# Substitutions in an antibody Fv against a bacterial KTSC domain-containing protein

The target, a bacterial KTSC domain-containing protein: MRNDSPIQPYLNLNGDSGVRGYAIGPQAIAVEFADGSVYLYTADSAGAEAIARMHELAREGRGLNTYINRYVRDAYAERLR

The starting Fv: VH: QVQLQESGPGLVKPSETLSLTCTVSGFSLSSLGVHWVRQAPGKGLEWLGVINGKGNSGYNTPFTSRLTISVDTSKNQFSLKLSSVTAADTAVYYCARLPSEKGDHWGQGTLVTVSS VL: EIVLTQSPDFQSVTPKEKVTITCRASQSILDFIHWYQQKPDQSPKLLIKHDTELDSGIPSRFSGSGSGTDFTLTINSLEAEDAATYYCQQDYRLPETFGQGTKLEIK

Backbone model:
């Protein structure tokens, strides 16, 4: 199933994130990075706990890129762009 | 080299508004998040909030009704206003870039005393 | 809000001693904990980020360990210049919070 939610801007409160935007879906999140790439992470690819945490970080507007790099790494389901 | 410097009045009367400025140099404001942290004399560090160069901000919960953090990119400045101050707001106020891949950067701090 | 509780509040120490400072989080913060040193009349200075990563220029006698809720800053072979107040900080969840501080003094 594709994530059809539009990409929302990531607030980037700390000002140093490589994440530009995100789209939250059921047990999934698409993350747009500063280079324009977009990756889909799902509960199947990254685990349900990681997806729940990524949702929280995306909404808070900080820490998402750091969390991905340290705890999710390459566990995306698909590169969308 | 990133440098941050706080400035503002050292003395504020109770019930008035504390107003501070953080001047930033050596860095692009568009990629800088600035945190405000205070420290009452002889006490620990207290996080107040964060704002980035685009004006997106987050505040510590007890301060959401009294605290405004803002940015003026034309002046390379971040500002803090804390309304309705009491003696409990007496502290050294820091502006800082908190931990990132590049470490941290703190201003020297400025003491604000709330006294009649 | 995540509360960080440091222990001890104060410790009088002898040079060359191994010193341990603990920080306990009220809920898991994974490894999103940072340690700062603050000398009298100075701004805080980062020592360790993300639990174990020494910041650039920090002496190797400083180390961090722990995970989840229980974290430790260790100073192996204390030097006189290490007399300071030490703070842990979490940035796992807003609001960011600091521990209450641990003051180290030289005997």
């Amino acid at each position: 199933m594709r994530n059809d939610s539009p990409i929302q801007p990531y607030l980037n409160l700390n000002g140093d994130s490589g994440v530009r935007g995100y789209a939250i879906g059921p047990q999934a999140i698409a993350v747009e990075f500063a280079d324009g790439s977009v990756y889909l992470y799902t509960a199947d690819s990254a685990g349900a706990e990681a997806i729940a945490r990524m949702h929280e970080l995306a909404r808070e507007g900080r820490g998402l890129n750091t969390y991905i790099n340290r705890y999710v790494r390459d566990a995306y389901a698909e590169r969308l762009r | 080299q990133v440098q941050l410097q706080e400035s503002g009045p050292g003395l504020v009367k109770p019930s008035e508004t504390l107003s501070l400025t953080c001047t930033v140099s050596g860095f692009s404001l568009s990629s800088l998040g600035v945190h405000w942290v205070r420290q009452a004399p002889g006490k620990g560090l207290e996080w107040l909030g964060v704002i980035n160069g685009k004006g997106n901000s987050g505040y510590n919960t007890p301060f959401t009704s009294r605290l405004t953090i803002s940015v003026d990119t034309s002046k390379n400045q971040f500002s803090l206003k804390l309304s309705s101050v009491t003696a409990a707001d007496t502290a050294v106020y820091y502006c800082a870039r908190l931990p990132s891949e590049k470490g941290d950067h703190w201003g020297q701090g400025t003491l604000v005393t709330v006294s009649s | 809000e995540i509360v960080l509780t440091q222990s001890p509040d104060f410790q009088s120490v002898t040079p060359k001693e191994k010193v341990t400072i603990t920080c306990r989080a009220s809920q898991s913060i994974l490894d999103f904990i940072h340690w700062y040193q603050q000398k009298p009349d100075q701004s805080p200075k980062l020592l360790i980020k993300h639990d174990t990563e020494l910041d650039s220029g920090i002496p190797s006698r400083f180390s961090g360990s722990g995970s989840g809720t229980d974290f430790t800053l260790t100073i192996n072979s204390l030097e006189a210049e290490d007399a300071a107040t030490y703070y842990c900080q979490q940035d796992y969840r807003l609001p960011e919070t600091f521990g209450q501080g641990t003051k180290l003094e030289i005997k």

Binder residues carry the prefix H: (heavy chain) or L: (light chain) and are numbered sequentially along each chain; target residues have no prefix. All structures and effects on binding described here are computed, not measured in a laboratory.

The site has two parts. The heavy chain meets a loop running from Leu11 to Asp16, largely through hydrogen bonds. The light chain covers a mostly helical surface bearing the charged Arg53, Glu56, Glu60, Arg62 and Arg70 and the aromatic Tyr67 and Tyr71. Each variant is made from the best design so far, called the template, and compared with it.

## L:L94H

L:Leu94, in CDR-L3, lies against Glu60 and Arg62, and its backbone hydrogen-bonds to Glu60. With L:L94H, predicted binding comes out stronger than for the template, and the substitution is kept. Histidine only grazes these residues. A polar ring may suit the charged surroundings, but the contacts do not explain the gain.

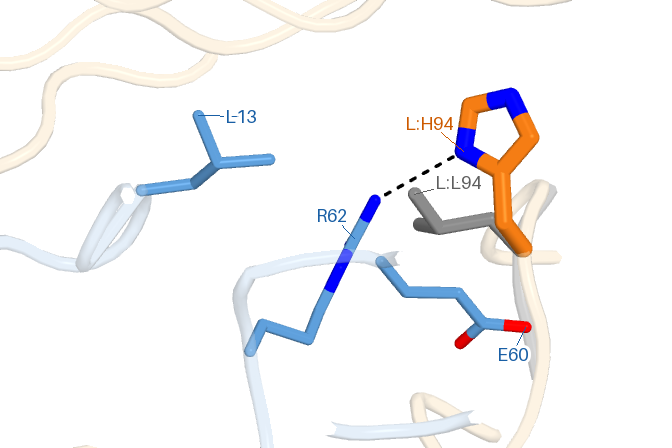
L:L94H beside Leu13, Glu60 and Arg62, with the old side chain gray, the new one orange and target residues blue. In every panel, a dashed line is a polar contact in that particular model; the discussion ignores those that don't recur across predictions.

## H:G58A and H:K102R

H:Gly58, in CDR-H2, brushes Leu13, while H:Lys102, in CDR-H3, has no lasting target contact. Per the model, H:G58A with H:K102R probably enhances recognition of the target, and both join the template. The alanine still only brushes Leu13, and the arginine just reaches Asp16. A stiffer backbone or a favorable charge interaction could contribute, but their effects cannot be separated.

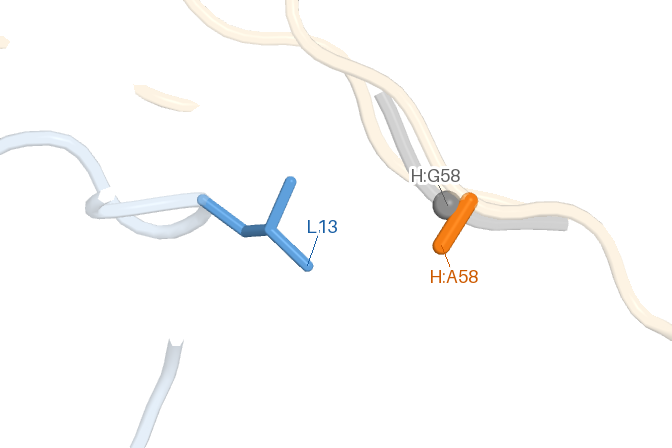
H:G58A beside the target's Leu13.

## H:S31T

H:Ser31, in CDR-H1, lightly touches Asn14, Gly15 and Asp16. For this binder, H:S31T is predicted to hinder binding and is dropped. Threonine makes the same light contacts. Elsewhere, H:Arg97 gains a hydrogen bond to the Asn14 backbone, but L:His50 leaves Thr66 and L:Tyr92 loses its side-chain bond to Arg53. The branched side chain may subtly shift the loop.

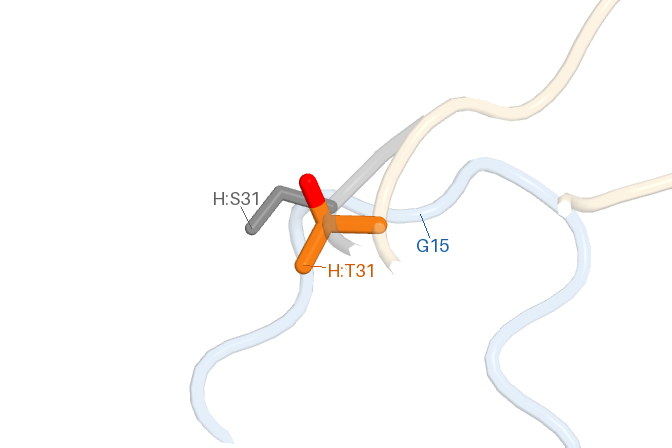
H:S31T beside the target's Gly15.

## H:N56L and L:R93K

H:Asn56, in CDR-H2, rests on Leu11 and hydrogen-bonds to its backbone. L:Arg93, in CDR-L3, forms a salt bridge with Glu56, close to the like-charged Arg53. On the matter of H:N56L with L:R93K, predicted binding suffers greatly, so the template stands.

Leucine keeps the packing, but its side chain cannot hydrogen-bond, and the shorter lysine only skims Glu56 and Arg62. Either lost polar interaction could outweigh the new packing of L:His94 against Arg62.

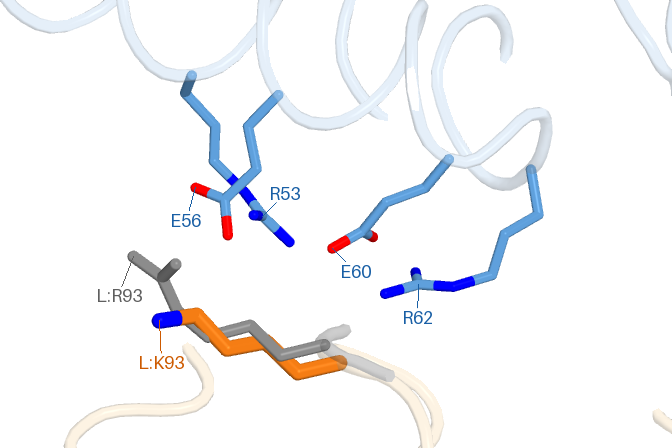
L:R93K among the target's Arg53, Glu56, Glu60 and Arg62.

## L:H94A

In the current template, the backbone of L:His94 hydrogen-bonds to Glu60. Benchmarked against the template, the L:H94A variant ranks lower for predicted binding and is set aside. Alanine lacks that bond and scarcely reaches Glu60 or Arg62. A methyl group may be too small to seat this part of CDR-L3.

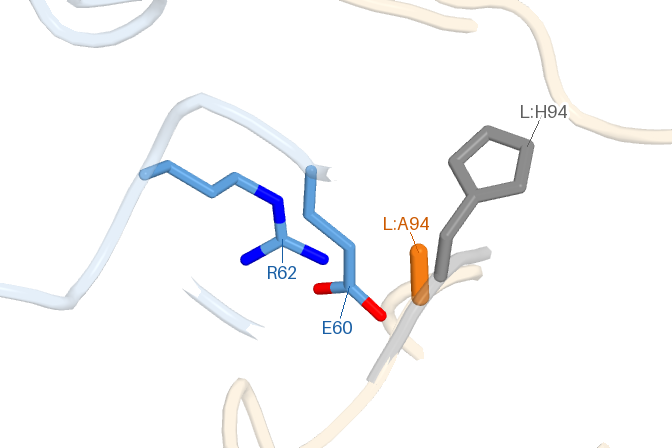
L:H94A beside the target's Glu60 and Arg62.

## H:E101R and L:R93K

H:Glu101, in CDR-H3, grazes Asp16 and Asn65, and L:Arg93 pairs with Glu56. With H:E101R and L:R93K, computed binding comes out far weaker than for the template, and neither is kept. The Fv cannot be placed reliably, so new contacts are unknown. Both variants containing L:R93K fare badly, which casts suspicion on it, although the charge reversal in CDR-H3 could also be responsible.

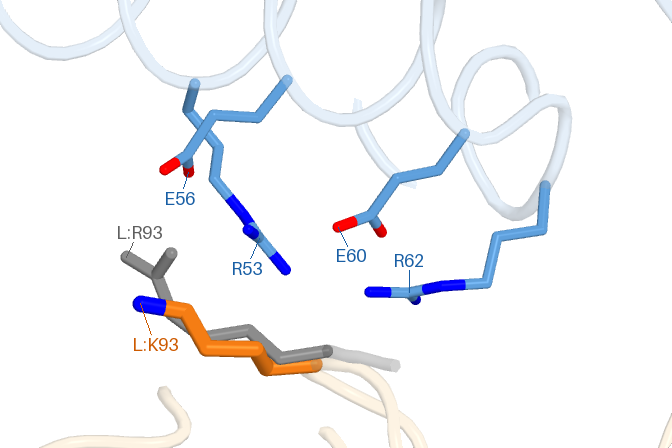
L:R93K with the target's Arg53, Glu56, Glu60 and Arg62.

## H:A58F and L:R93D

H:Ala58 sits at the edge of Leu13, while L:Arg93 bridges to Glu56 beside Arg53. Per the model, H:A58F with L:R93D probably impairs recognition severely, and the pair is discarded.

Phenylalanine adds no real packing. Aspartate forms salt bridges with Arg53 and Arg62 but lies near the negative Glu60. Although L:His94 now packs against Arg62, H:Asn56 loses its hydrogen bond to Leu11 and L:Tyr92 its side-chain bond to Arg53. The new salt bridges apparently cannot offset the disruption around them.

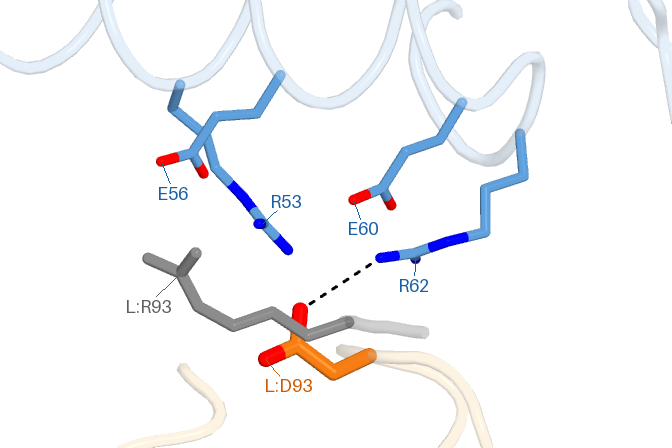
L:R93D among the target's Arg53, Glu56, Glu60 and Arg62.

## H:I51Y and H:N52D

In CDR-H2, H:Ile51 brushes Leu13, and H:Asn52 hydrogen-bonds to the backbone of Leu11 and Asn12. For this binder, H:I51Y with H:N52D is expected to hinder binding greatly, and the template is retained. No dependable structure emerges. Aspartate lacks asparagine's hydrogen-bond donor, and a bulky tyrosine might distort the loop, but both explanations are conjecture.

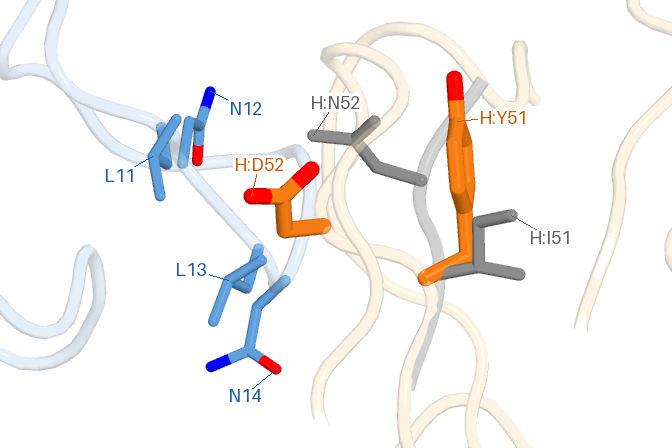
H:N52D and H:I51Y, laid onto the template's pose, beside Leu11, Asn12, Leu13 and Asn14.

## H:G33R and L:D91E

H:Gly33, in CDR-H1, bonds backbone to backbone with Asn14, and L:Asp91, in CDR-L3, lightly touches Arg62. On the matter of H:G33R with L:D91E, modelled binding suffers heavily, and neither is carried forward. The complex is again too uncertain to read. Where backbones approach so closely there may be no room for arginine, though the longer acid could share the blame.

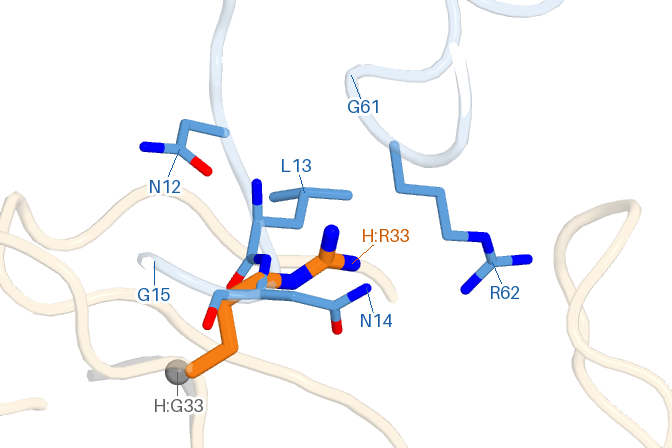
H:G33R, laid onto the template's pose, near Asn12 to Gly15, Gly61 and Arg62.

## H:S30Y and L:F32W

H:Ser30, in CDR-H1, grazes Gly15, and L:Phe32, in CDR-L1, lies against Thr66 and Tyr67. Benchmarked against the template, the variant with H:S30Y and L:F32W ranks about equally for predicted binding and is not adopted.

Tyrosine remains peripheral. Tryptophan extends the packing to Leu57, Gly63 and Tyr71, and L:His94 packs against and hydrogen-bonds to Arg62. However, L:Leu30 loses packing with Tyr67, L:Asp31 loses packing with Tyr71, and the L:Tyr92 side chain releases Arg53. Gains and losses plausibly cancel.

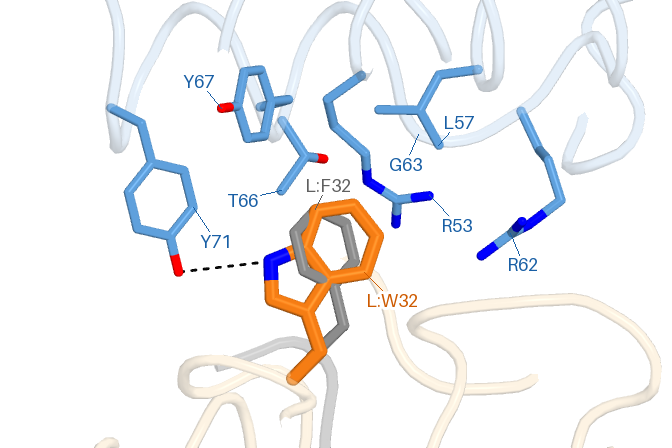
L:F32W with target residues including Leu57, Gly63, Thr66, Tyr67 and Tyr71.

## L:L30K

L:Leu30, in CDR-L1, rests on Tyr67 and Tyr71. With L:L30K, predicted binding comes out weaker than for the template, so leucine stays. Lysine touches the same rings, and L:Tyr92 gains packing with Tyr67, so lost contacts are not the explanation. Placing a charge against this aromatic patch may carry a desolvation cost.

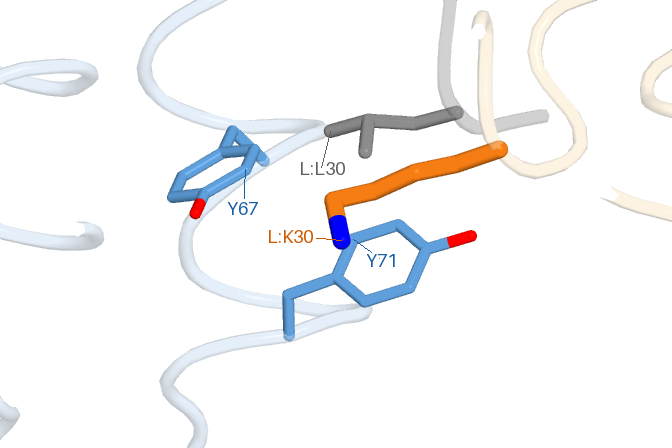
L:L30K beside the target's Tyr67 and Tyr71.

## H:H35W

H:His35, in CDR-H1, hydrogen-bonds to Asn14. Per the model, H:H35W probably impairs recognition, and histidine is retained. Tryptophan makes no stable target contact. L:His94 gains packing with Glu60, while L:Leu30 leaves Tyr67 and L:His50 leaves Thr66. The larger ring seems both to forfeit the bond and to shift the light chain's seating.

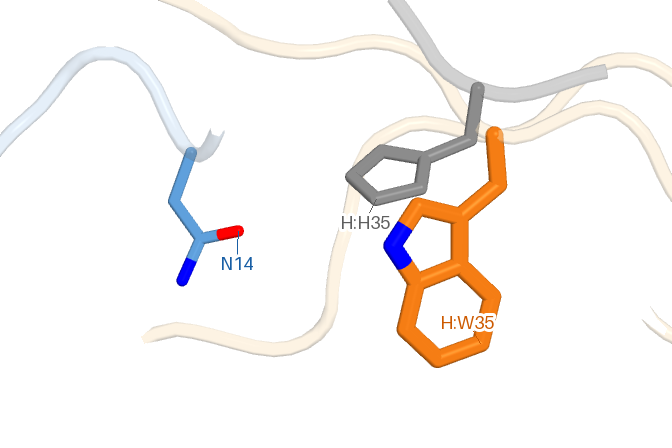
H:H35W beside the target's Asn14.

## L:H94L and L:E96Y

In CDR-L3, L:His94 bonds to Glu60 through its backbone, and L:Glu96 only skims Arg62. For this binder, L:H94L with L:E96Y is predicted to help binding, and the variant becomes the template.

The restored leucine keeps the backbone bond and packs against Glu60 and Arg62. Tyrosine lies against Arg62 and hydrogen-bonds to both it and Asn14, linking the two parts of the site. These gains presumably outweigh the packing lost by L:Leu30 at Tyr67 and by L:Phe32 and L:His50 at Thr66. Leucine ranked below histidine earlier, which hints that the tyrosine matters, but L:E96Y is not tested alone.

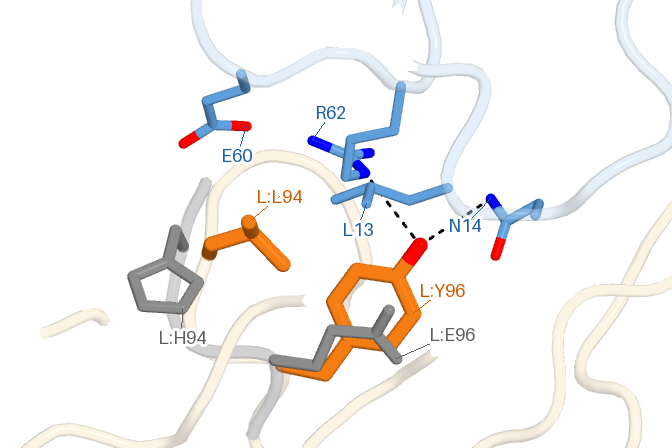
L:H94L and L:E96Y near the target's Leu13, Asn14, Glu60 and Arg62.

## H:S31T with L:Tyr96 present

H:Ser31 still lies at the fringe of Asn14, Gly15 and Asp16. On the matter of H:S31T in this template, predicted binding again suffers, and serine stays. No contact changes to account for it. The repeated result suggests a local cost of branching, rather than one arising from the distant contacts lost before.

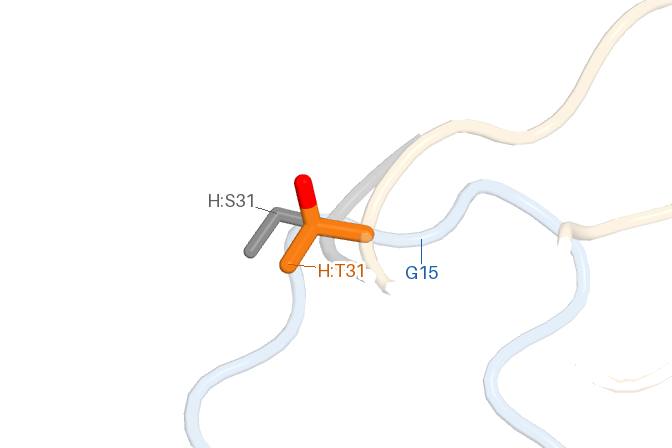
H:S31T next to the target's Gly15.

## H:N56L and H:S100K

H:Asn56 packs against Leu11 and bonds to its backbone, and H:Ser100, in CDR-H3, hydrogen-bonds to Asp16. Benchmarked against the template, the variant with H:N56L and H:S100K ranks far lower for predicted binding and is dropped.

Leucine again keeps only the packing. Lysine bonds to the Gly15 backbone instead of pairing with Asp16, so a nearby opposite charge does not guarantee a salt bridge. Both variants containing H:N56L fall steeply, suggesting that the amide matters, although neither isolates it.

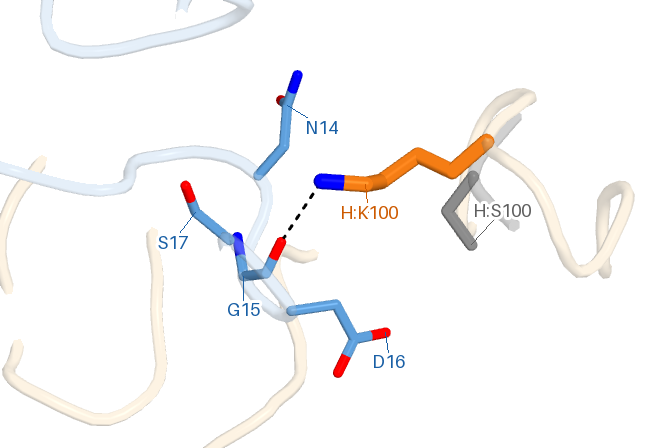
H:S100K beside the target's Asn14, Gly15, Asp16 and Ser17.

## H:A58W

H:Ala58 makes glancing contact with Leu13. With H:A58W, computed binding comes out about equal to that of the template, which keeps alanine. Tryptophan engages Leu13 no more closely, so the position appears to accommodate bulk without rewarding it.

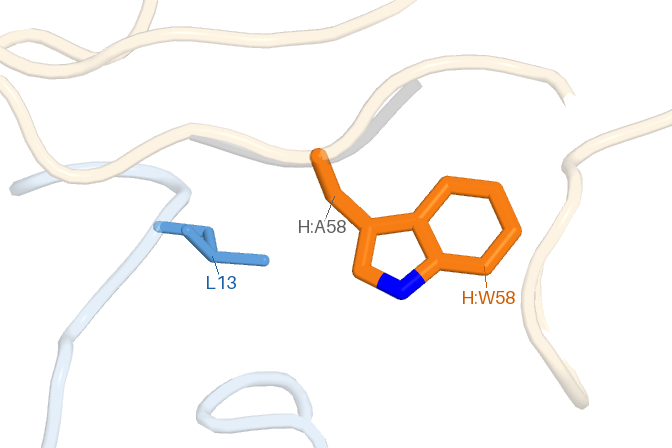
H:A58W beside the target's Leu13.

## L:D91W

In this template, the backbone of L:Asp91 hydrogen-bonds to Arg62. Per the model, L:D91W probably impairs recognition, and aspartate is retained. Tryptophan keeps that bond and adds packing against Thr66. However, L:Tyr96 loses its hydrogen bonds to Asn14 and Arg62, and H:Arg97 its salt bridge with Asp16. The large ring likely disturbs a polar network worth more than the added packing.

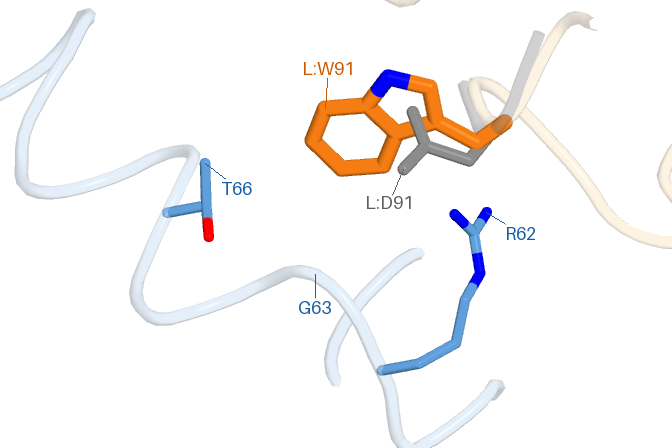
L:D91W beside the target's Arg62, Gly63 and Thr66.

## L:Y92F

L:Tyr92, in CDR-L3, lies against Arg53 and bonds to it through its own backbone. For this binder, L:Y92F is predicted to hinder binding and is not kept. Phenylalanine preserves these contacts, so they do not explain the result. The hydroxyl, which bonds to Arg53 in earlier templates, may still favor this polar environment.

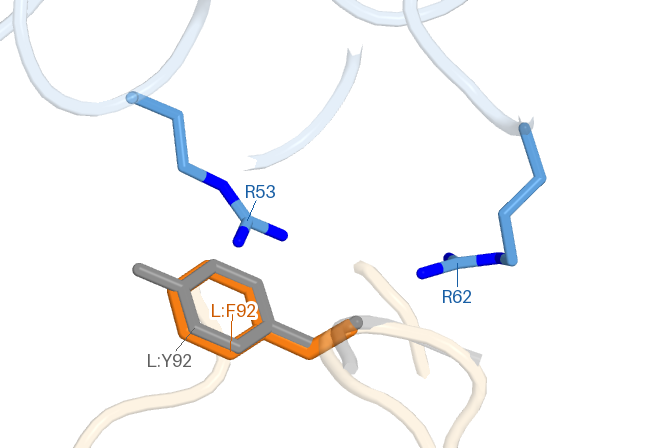
L:Y92F beside the target's Arg53 and Arg62.

## The best design and what the target asks of a binder

The best design is the variant made with L:H94L and L:E96Y: VH: QVQLQESGPGLVKPSETLSLTCTVSGFSLSSLGVHWVRQAPGKGLEWLGVINGKGNSAYNTPFTSRLTISVDTSKNQFSLKLSSVTAADTAVYYCARLPSERGDHWGQGTLVTVSS VL: EIVLTQSPDFQSVTPKEKVTITCRASQSILDFIHWYQQKPDQSPKLLIKHDTELDSGIPSRFSGSGSGTDFTLTINSLEAEDAATYYCQQDYRLPYTFGQGTKLEIK

It differs from the start by H:G58A, H:K102R and L:E96Y, since L:Leu94 is restored. Its predicted binding is far better than that of the starting Fv, and its interface is modelled with confidence.

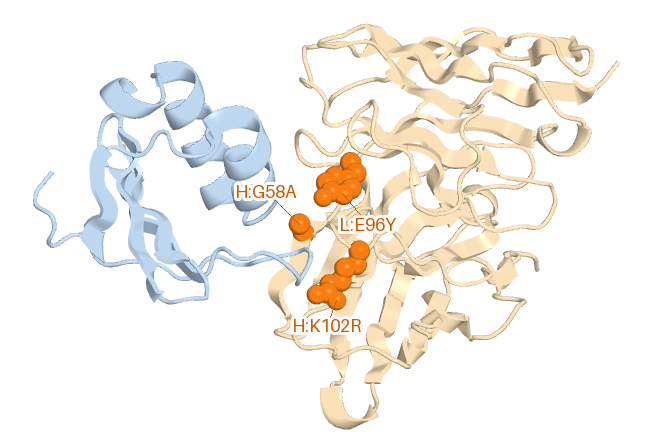
The whole final complex, with the target pale blue, the binder pale orange and side chains that differ from the start as orange spheres.

Along the target's Leu11 to Asp16 loop, the predictions favor compact hydrogen-bonding partners: H:Asn52 and H:Asn56 for the backbone, H:Gly33 and H:His35 for Asn14, and H:Ser100 for Asp16, which also pairs with the positive H:Arg97. H:Val50 supplies nonpolar packing against Leu13.

On the helical surface, they favor nonpolar L:Leu30 and aromatic L:Phe32 against the target's tyrosines, acidic L:Asp31 and L:Glu53 at Arg70, L:Tyr92 against Arg53, and L:Arg93 opposite Glu56. Near Glu60 and Arg62, the favored combination is L:Leu94 with L:Tyr96, whose hydroxyl also reaches Asn14.

The predictions argue against tryptophan in place of H:His35 or L:Asp91, lysine for L:Leu30, threonine for H:Ser31, alanine at light-chain position 94, and removal of the L:Tyr92 hydroxyl. Paired substitutions also counsel caution in replacing H:Gly33, H:Asn52, H:Asn56 or L:Arg93. Extra bulk is tolerated at the periphery, as at H:Ala58, but is disfavored where it displaces the hydrogen bonds around Asn14 and Arg62.